# Fitting a nanobody to a DUF4258 domain-containing protein

An aspartate on a target strand faces two positively charged side chains of a nanobody, right beside a patch of hydrophobic residues. The target is a bacterial DUF4258 domain-containing protein, and the nanobody is 125 residues long. All structures and binding effects described here come from computation, not from experiment.

Target sequence: MGEFEFSRHAFKRAVERNISEIEIRAAGAHARIIEDYPDDKYSPSCLLLGFTEQRRPLHLQVSCADSALVKIITLYEPDSNKWIDSSRRR

Starting nanobody: DVQLVESGGGLVQPGGSLRLSCAASGRISSNYAMGWFRQAPGKEREFVVAIGLFGIRRDAVSLEGRFTISRDNAKNTVYLQINSLRPEDTAVYYCASGRSPSLRGLKNADAMDYWGQGTLVTVSS

Structure prediction before any mutation:
Amino acid sequence: MGEFEFSRHAFKRAVERNISEIEIRAAGAHARIIEDYPDDKYSPSCLLLGFTEQRRPLHLQVSCADSALVKIITLYEPDSNKWIDSSRRR
Amino acid sequence: DVQLVESGGGLVQPGGSLRLSCAASGRISSNYAMGWFRQAPGKEREFVVAIGLFGIRRDAVSLEGRFTISRDNAKNTVYLQINSLRPEDTAVYYCASGRSPSLRGLKNADAMDYWGQGTLVTVSS
């Protein structure tokens, strides 16, 4: 997909966390916004929840300023000790 | 220009389900956001759910996941699946579309450029 922008930092984080490009593309294709961070330090951001084809949940933190371009800032698999259904904070 | 036509409204029993459709015509592309708002009698219009760029969705937290949007790009149509209907869901449901709103703007009526005429959903009490 050419619609998501992946920074070098985001790819480094994906490697560190064993998240493949295929998994990222699958999770992003039908992702849902679950939190807003309007006061994020450098720019407003949003937290997306998506699922890989194998139903692995991923959180994608993305820039959500007023751009049509979606830039992935960071990503991780949500910790079930901190999240209910991967979408609501405990 | 873009025209939006809602369908699927009607009378339903509490606990039931309903699927609304919104067909878009005219010059519309996959980078348009599409979504649903509703207005109950005597109340202000409120956001329900939207789908934007890349299929990214936003839904109103107060509706507890009972409202699901899906999109068929081949038909330029979005659907609203409403489950576990309650009498307070009685409203006119409006389809809306906006040219490339931000992800934060998906819930804002002011970000929408085109509106349908609305379809009435009545949940008996």

That aspartate, target Asp36, forms salt bridges with binder Arg58 and Lys107, in the binding loops CDR2 and CDR3. CDR2 also covers target Phe4, Ile33, Leu48 and Val70. Every mutation below is in the binder, and each mutant is built on and compared with the incumbent, the best design so far.

## p.Arg104Leu

With leucine at CDR3 position 104, the nanobody is predicted to bind better. Arginine lies against target Pro38, Pro44 and Cys64; leucine keeps the latter two and exchanges Pro38 for Asp36 and Cys46. A compact hydrocarbon probably suits this largely nonpolar patch better than a long, charged side chain. The mutant becomes the incumbent.

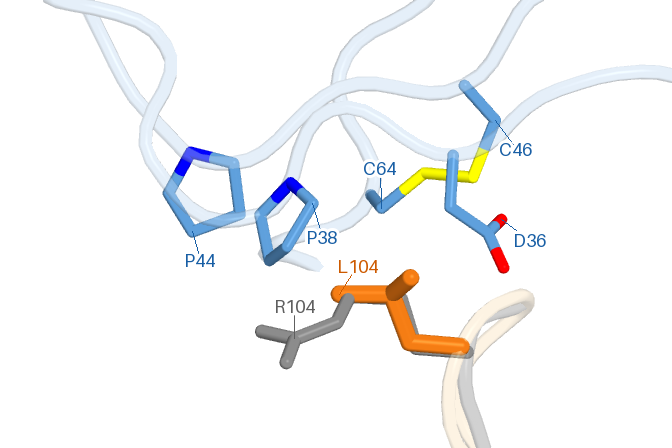
p.Arg104Leu, with the old side chain gray, the new one orange, and target Asp36, Pro38, Pro44, Cys46 and Cys64 blue. Here and below, any dashes link polar atoms that lie close in one sampled model; only those that persist from model to model count as bonds in the text.

## p.Asp59Leu

Computed binding drops sharply when leucine replaces Asp59 in CDR2. The aspartate only grazes target Arg32, yet the mutant cannot be placed reliably on the target. Losing a negative charge near that arginine may matter, though so slight a contact hardly explains the size of the effect.

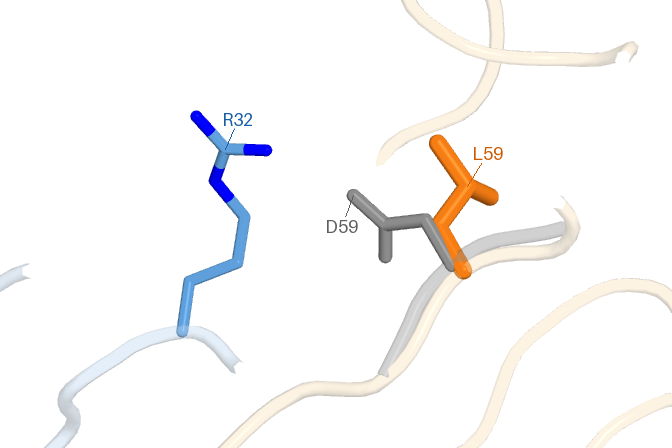
p.Asp59Leu, overlaid on the incumbent's pose beside target Arg32.

## p.Gly55Leu/p.Arg58His

This CDR2 pair is predicted to destabilize the complex greatly. Gly55 skims target His30 and Ala31, while Arg58 rests on target Ile33 and pairs with Asp36. No dependable binding geometry emerges for the mutant. Histidine, shorter and mostly neutral, may lose the salt bridge, and leucine may restrict a backbone that glycine leaves flexible.

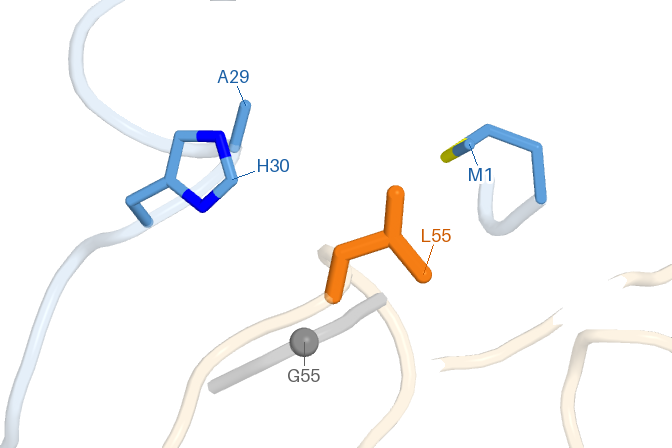
p.Gly55Leu near target Met1, Ala29 and His30.

## p.Phe54Arg/p.Ile56Leu/p.Arg57Gln

The triple CDR2 mutant is predicted to bind far worse. In the incumbent, Phe54 touches target Gly2 and Val70, Ile56 covers target Ile33, Leu48 and Val70, and Arg57 makes backbone hydrogen bonds to target Ala31 and Ile33. The new contacts are uncertain. Putting a charge against nonpolar surface at 54 is a plausible cause, but is not tested alone.

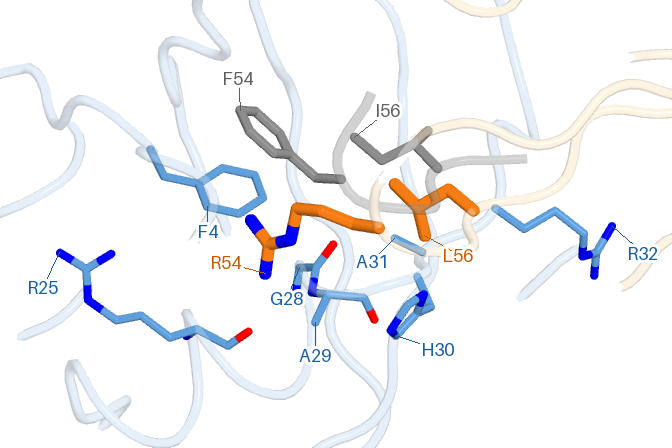
p.Phe54Arg/p.Ile56Leu, overlaid on the incumbent's pose near target Phe4, His30, Ala31 and Arg32.

## p.Phe54Leu/p.Gly55Asn

Computed binding goes up with leucine at 54 and asparagine at 55. Leu54 keeps phenylalanine's contacts with target Gly2 and Val70 and adds Glu3 and Phe4, while neighboring binder Leu53 gains target Leu69 and Val70. Asn55, like glycine, only brushes the target. A branched side chain may nestle here better than a flat ring, although either mutation could contribute. Both are carried forward.

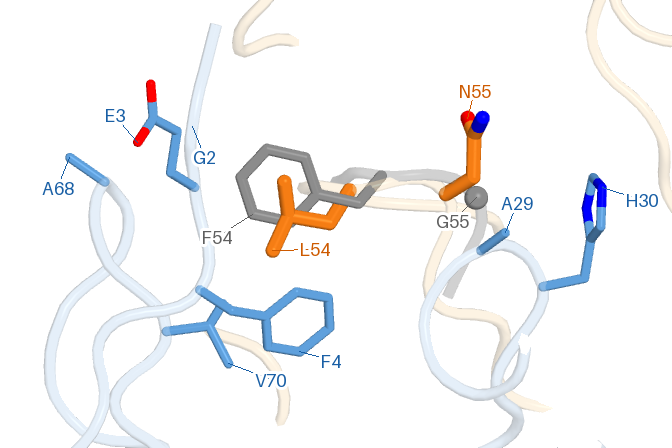
p.Phe54Leu/p.Gly55Asn with target Gly2, Glu3, Phe4, His30 and Val70.

## p.Ser30Gly/p.Pro101Trp/p.Leu104Thr

Together, these mutations lower computed binding steeply. In CDR1, glycine loses serine's faint contact with target Met1. In CDR3, Trp101 lies against target Asp66 and Ser67, engaging more than proline does, but Thr104 gives up target Cys46 and Cys64 and scarcely reaches Asp36. The lost hydrophobic packing may outweigh the gains, even with binder Leu103 now meeting target Cys46.

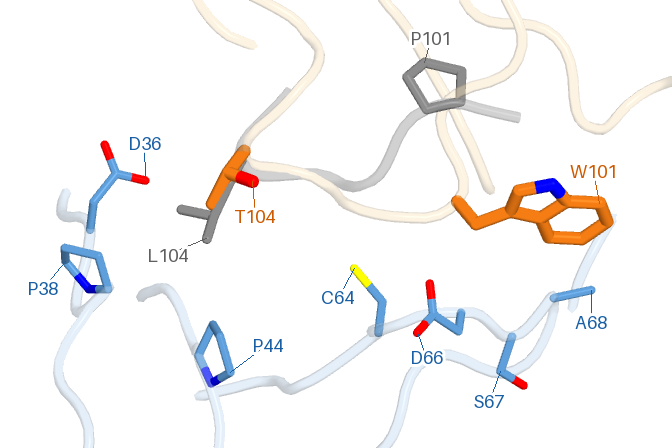
p.Pro101Trp/p.Leu104Thr with target Asp36, Cys64, Asp66 and Ser67.

## p.Leu54Thr/p.Arg58Lys

Threonine at 54 with lysine at 58 is predicted to bind much worse. Leu54's contacts around target Phe4 and Arg58's salt bridge give way to an ill-defined interface. Threonine offers less nonpolar surface, and lysine keeps arginine's charge without its hydrogen-bonding geometry; either could be responsible.

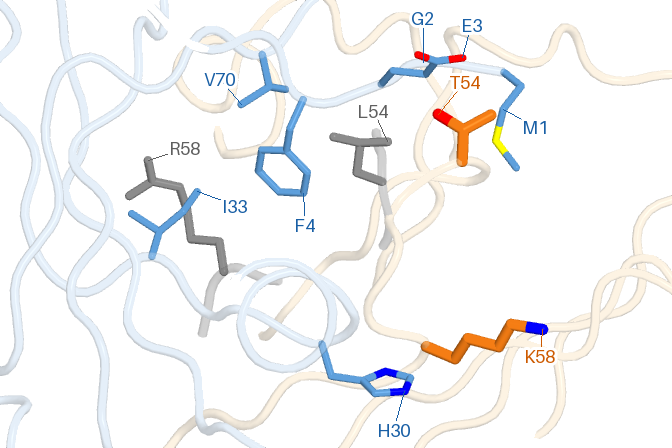
p.Leu54Thr/p.Arg58Lys, overlaid on the incumbent's pose near target Phe4, Ile33 and Val70.

## p.Leu53Gly/p.Arg58Lys/p.Ser102Ala

A large predicted destabilization follows these three mutations, and the binder's position becomes uncertain. Glycine removes the side chain covering target Ala68, Leu69 and Val70, and lysine again alters the partner of target Asp36. Both seem likelier causes than losing Ser102, which only skims the target loop around Ala65.

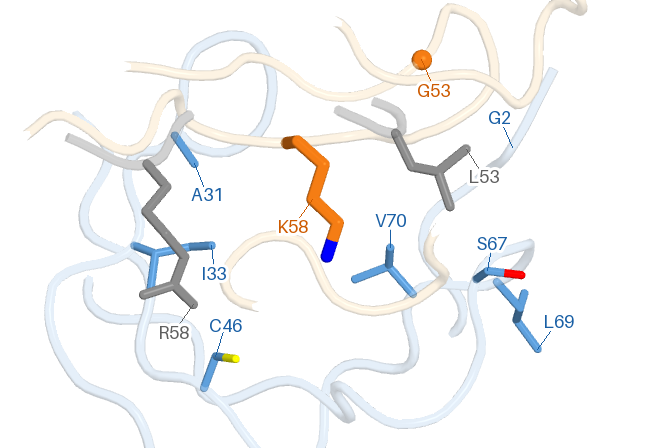
p.Leu53Gly/p.Arg58Lys, overlaid on the incumbent's pose near target Ile33, Leu69 and Val70.

## p.Leu53Asn/p.Leu54Trp/p.Asn55Leu

Changing these consecutive CDR2 residues sends computed binding far down. The incumbent's two leucines converge on target Val70, with Asn55 at the margin; the mutant has no convincing placement. Asparagine may be too polar at 53, or tryptophan too bulky at 54.

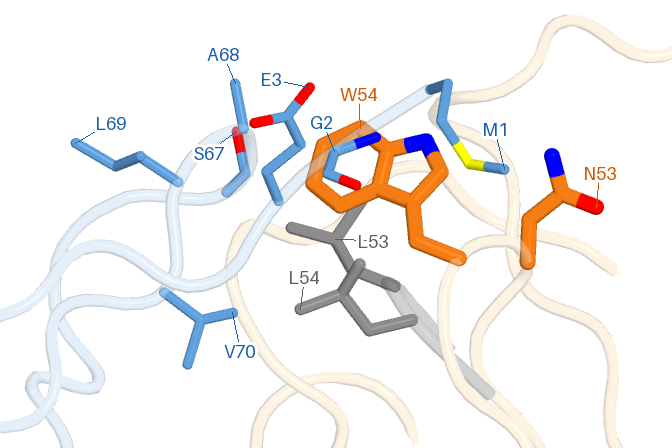
p.Leu53Asn/p.Leu54Trp, overlaid on the incumbent's pose near target Gly2, Glu3, Ala68 and Val70.

## p.Arg57Thr/p.Ser102Asn/p.Gly105Leu

This combination is predicted to stabilize the complex. Thr57 preserves the backbone hydrogen bonds to target Ala31 and Ile33 while removing a positive charge beside target Arg32, which now forms a salt bridge with binder Asp59. Asn102 goes beyond serine's light touch, meeting target Ala65 and hydrogen-bonding to Asp66. Neither residue at 105 makes a lasting contact.

Elsewhere, binder Tyr32 gains target Met1 and Ala68, while binder Leu53, Ile56 and Leu103 lose some packing. Relieved repulsion and new polar bonds plausibly explain the gain, but their shares cannot be separated. All three mutations enter the incumbent.

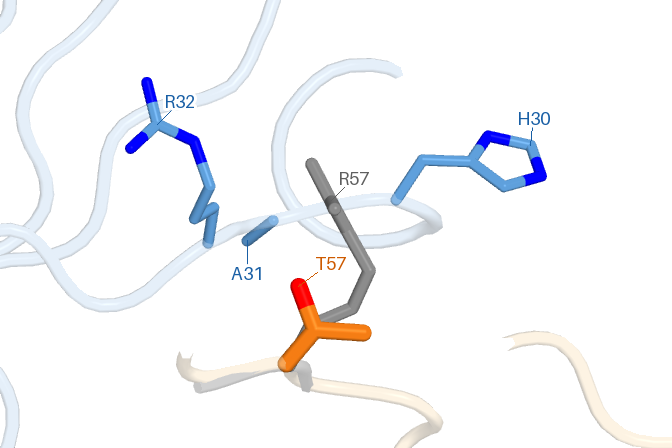
p.Arg57Thr beside target His30, Ala31 and Arg32.

## p.Leu53Tyr

Tyrosine at 53 is predicted to make binding far worse. It touches target Ala68 and Val70 as leucine does, but binder Tyr32 loses its contacts and Asn102 loses its hydrogen bond to target Asp66. Although binder Leu103 regains target Cys64, the larger ring appears to unsettle the neighboring loops.

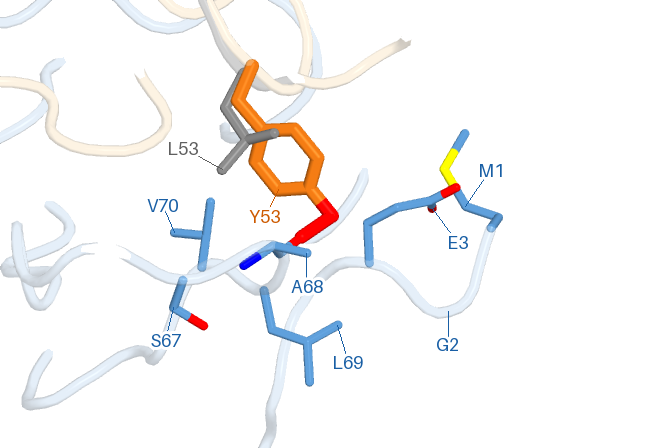
p.Leu53Tyr with target Met1, Ser67, Ala68 and Val70.

## p.Leu53Ala/p.Leu54Asn/p.Asn102Ser

Computed binding falls heavily for this triple mutant, which finds no well-defined position. Alanine shortens the side chain facing target Ala68 and Val70, asparagine brings polarity to the one facing target Phe4, and serine replaces the amide bonded to target Asp66. Each could contribute.

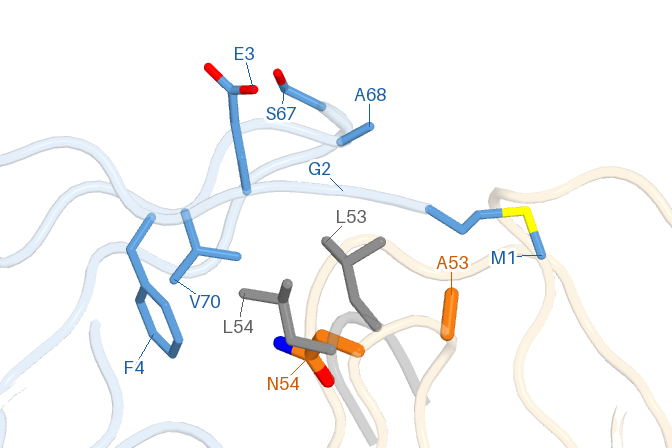
p.Leu53Ala/p.Leu54Asn, overlaid on the incumbent's pose near target Phe4, Ala68 and Val70.

## p.Leu53Phe/p.Leu54Val

Phenylalanine and valine in place of the leucines are predicted to destabilize the complex severely. Phe53 retains target Ala68, and Val54 retains target Glu3 and Phe4, but both lose Val70. Binder Ile56 also slips off target Phe4. Both replacements are hydrophobic, which suggests that shape matters as well.

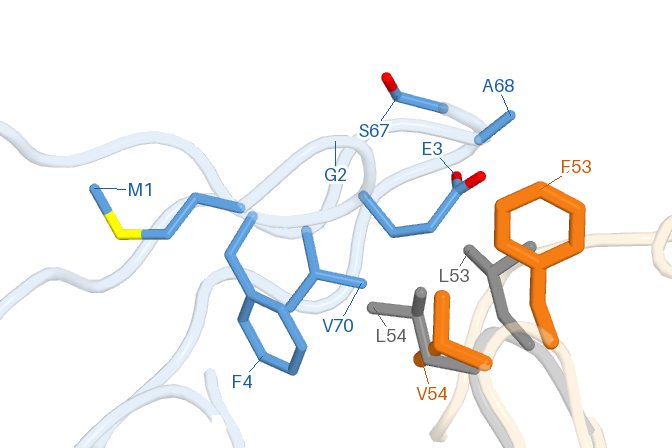
p.Leu53Phe/p.Leu54Val with target Glu3, Phe4, Ala68 and Val70.

## p.Thr57Phe/p.Arg58Tyr/p.Leu103Met

This mutant is predicted to bind much worse. Phe57 keeps the backbone bonds and adds packing against target His30, Ala31 and Arg32, while Met103 firms up leucine's weak contacts with target Ile33 and Cys64. Tyr58 stays on target Ile33 but cannot form the salt bridge to Asp36. That loss, with reduced packing by binder Tyr32 and Leu53, may outweigh the additions.

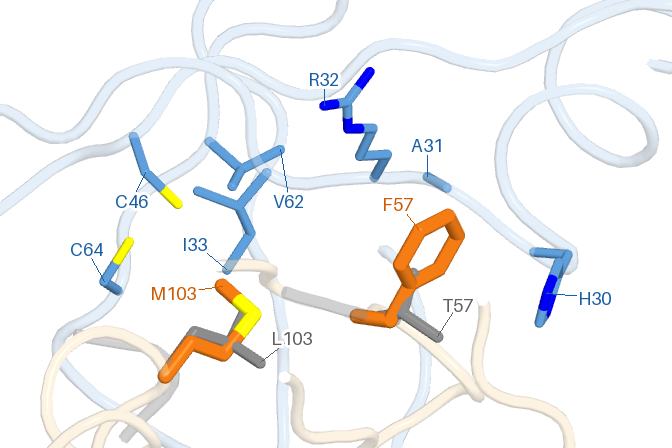
p.Thr57Phe/p.Leu103Met with target His30, Arg32, Ile33 and Cys64.

## p.Asn55Gly/p.Thr57Ile

Computed binding goes down with glycine at 55 and isoleucine at 57. Position 55 still only grazes the target around Ala29 and Ala31, and Ile57 keeps the backbone bonds. The contacts do not explain the decline.

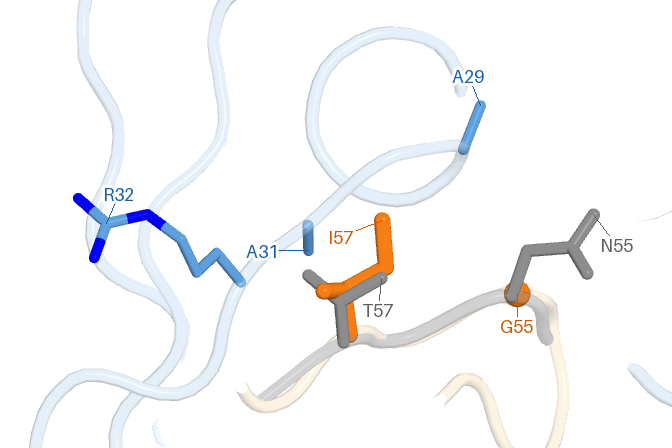
p.Asn55Gly/p.Thr57Ile near target Ala29, Ala31 and Arg32.

## p.Tyr32Lys

Lysine at CDR1 position 32 leaves predicted binding about the same. Tyrosine's contacts with target Met1 and Ala68 disappear without replacement, suggesting that they contribute little. The incumbent keeps tyrosine.

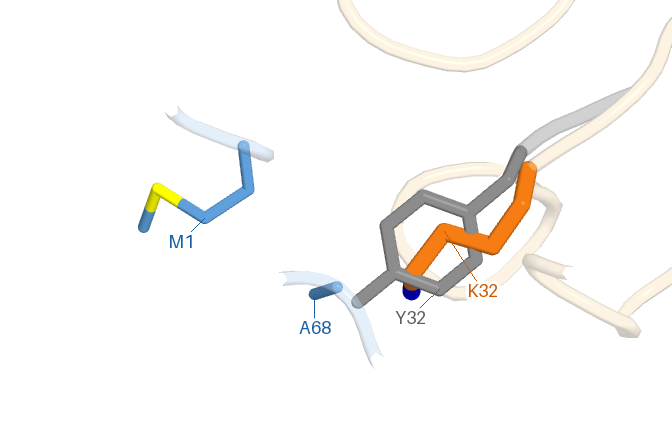
p.Tyr32Lys near target Met1 and Ala68.

## p.Ser100Lys/p.Lys107Tyr

These CDR3 mutations are predicted to destabilize the complex. Lys100 loses serine's marginal contact with target Asp66, and Tyr107 forfeits the salt bridge to target Asp36; neither holds on to the target. The missing charge pair is a likely cause, though binder Tyr32 and Asn102 also lose packing.

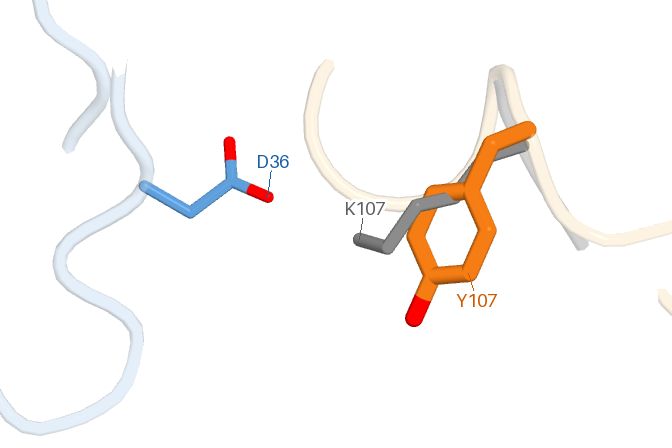
p.Lys107Tyr beside target Asp36.

## p.Ser100Asn

Computed binding hardly moves with asparagine at 100. Unlike serine, it settles against target Asp66 and hydrogen-bonds to it, and binder Asn31 bonds to the backbone of target Gly2, while binder Tyr32 disengages. The new bonds may merely replace bonds to water. The mutation is not kept.

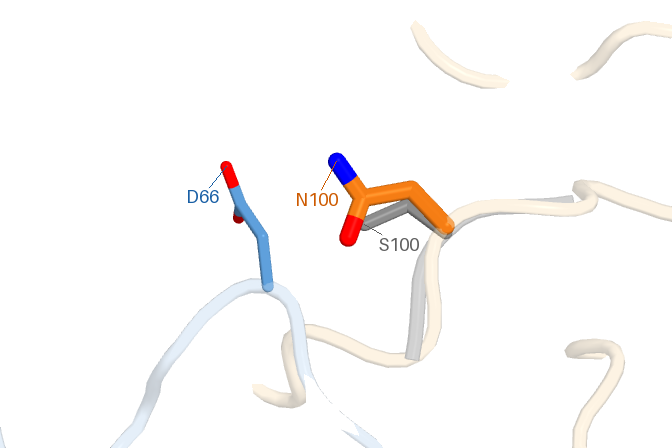
p.Ser100Asn beside target Asp66.

## p.Tyr32Glu

With glutamate at 32, the nanobody is predicted to bind about as well as before. Contact with target Met1 and Ala68 is lost, as with lysine. Tolerance of either charge suggests a peripheral position, and the incumbent stands.

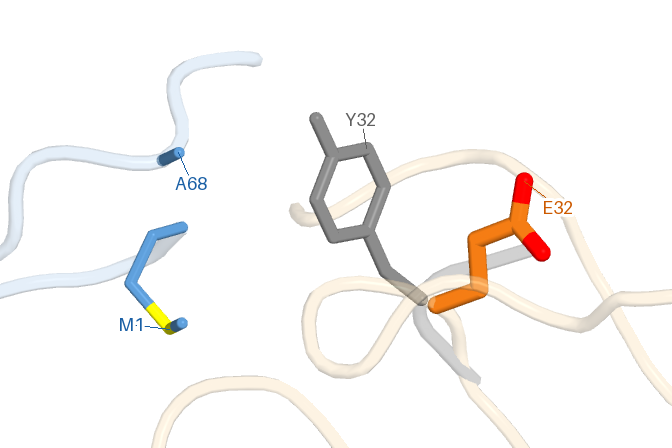
p.Tyr32Glu near target Met1 and Ala68.

## p.Phe54Leu/p.Gly55Asn/p.Arg57Thr/p.Ser102Asn/p.Arg104Leu/p.Gly105Leu

The best design overall carries these six mutations. It is predicted to bind far better than the starting nanobody, through a confidently modelled interface.

Final sequence: DVQLVESGGGLVQPGGSLRLSCAASGRISSNYAMGWFRQAPGKEREFVVAIGLLNITRDAVSLEGRFTISRDNAKNTVYLQINSLRPEDTAVYYCASGRSPNLLLLKNADAMDYWGQGTLVTVSS

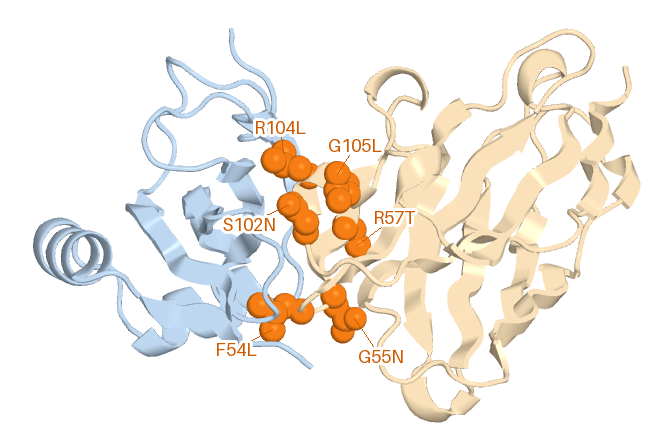
The final complex, with the target pale blue, the binder pale orange and the mutated side chains as orange spheres.

Against this target, the predictions favor an aliphatic CDR2 core: Leu53, Leu54 and Ile56 covering target Phe4, Ile33, Leu48, Ala68 and Val70. In CDR3, they favor leucine at 104 against target Cys46 and Cys64.

Around that core, they favor complementary charges, with binder Arg58 and Lys107 at target Asp36 and binder Asp59 at target Arg32. A small, neutral threonine at 57, bonding through its backbone, and an asparagine at 102, reaching target Asp66, complete the interface, although neither is tested alone. Binder position 32 tolerates either charge.

The predictions argue against a ring at 53 or losing the aspartate at 59 and, on the evidence of combined mutations, against shrinking the leucines at 53, 54 and 104, making them polar, or replacing either partner of target Asp36.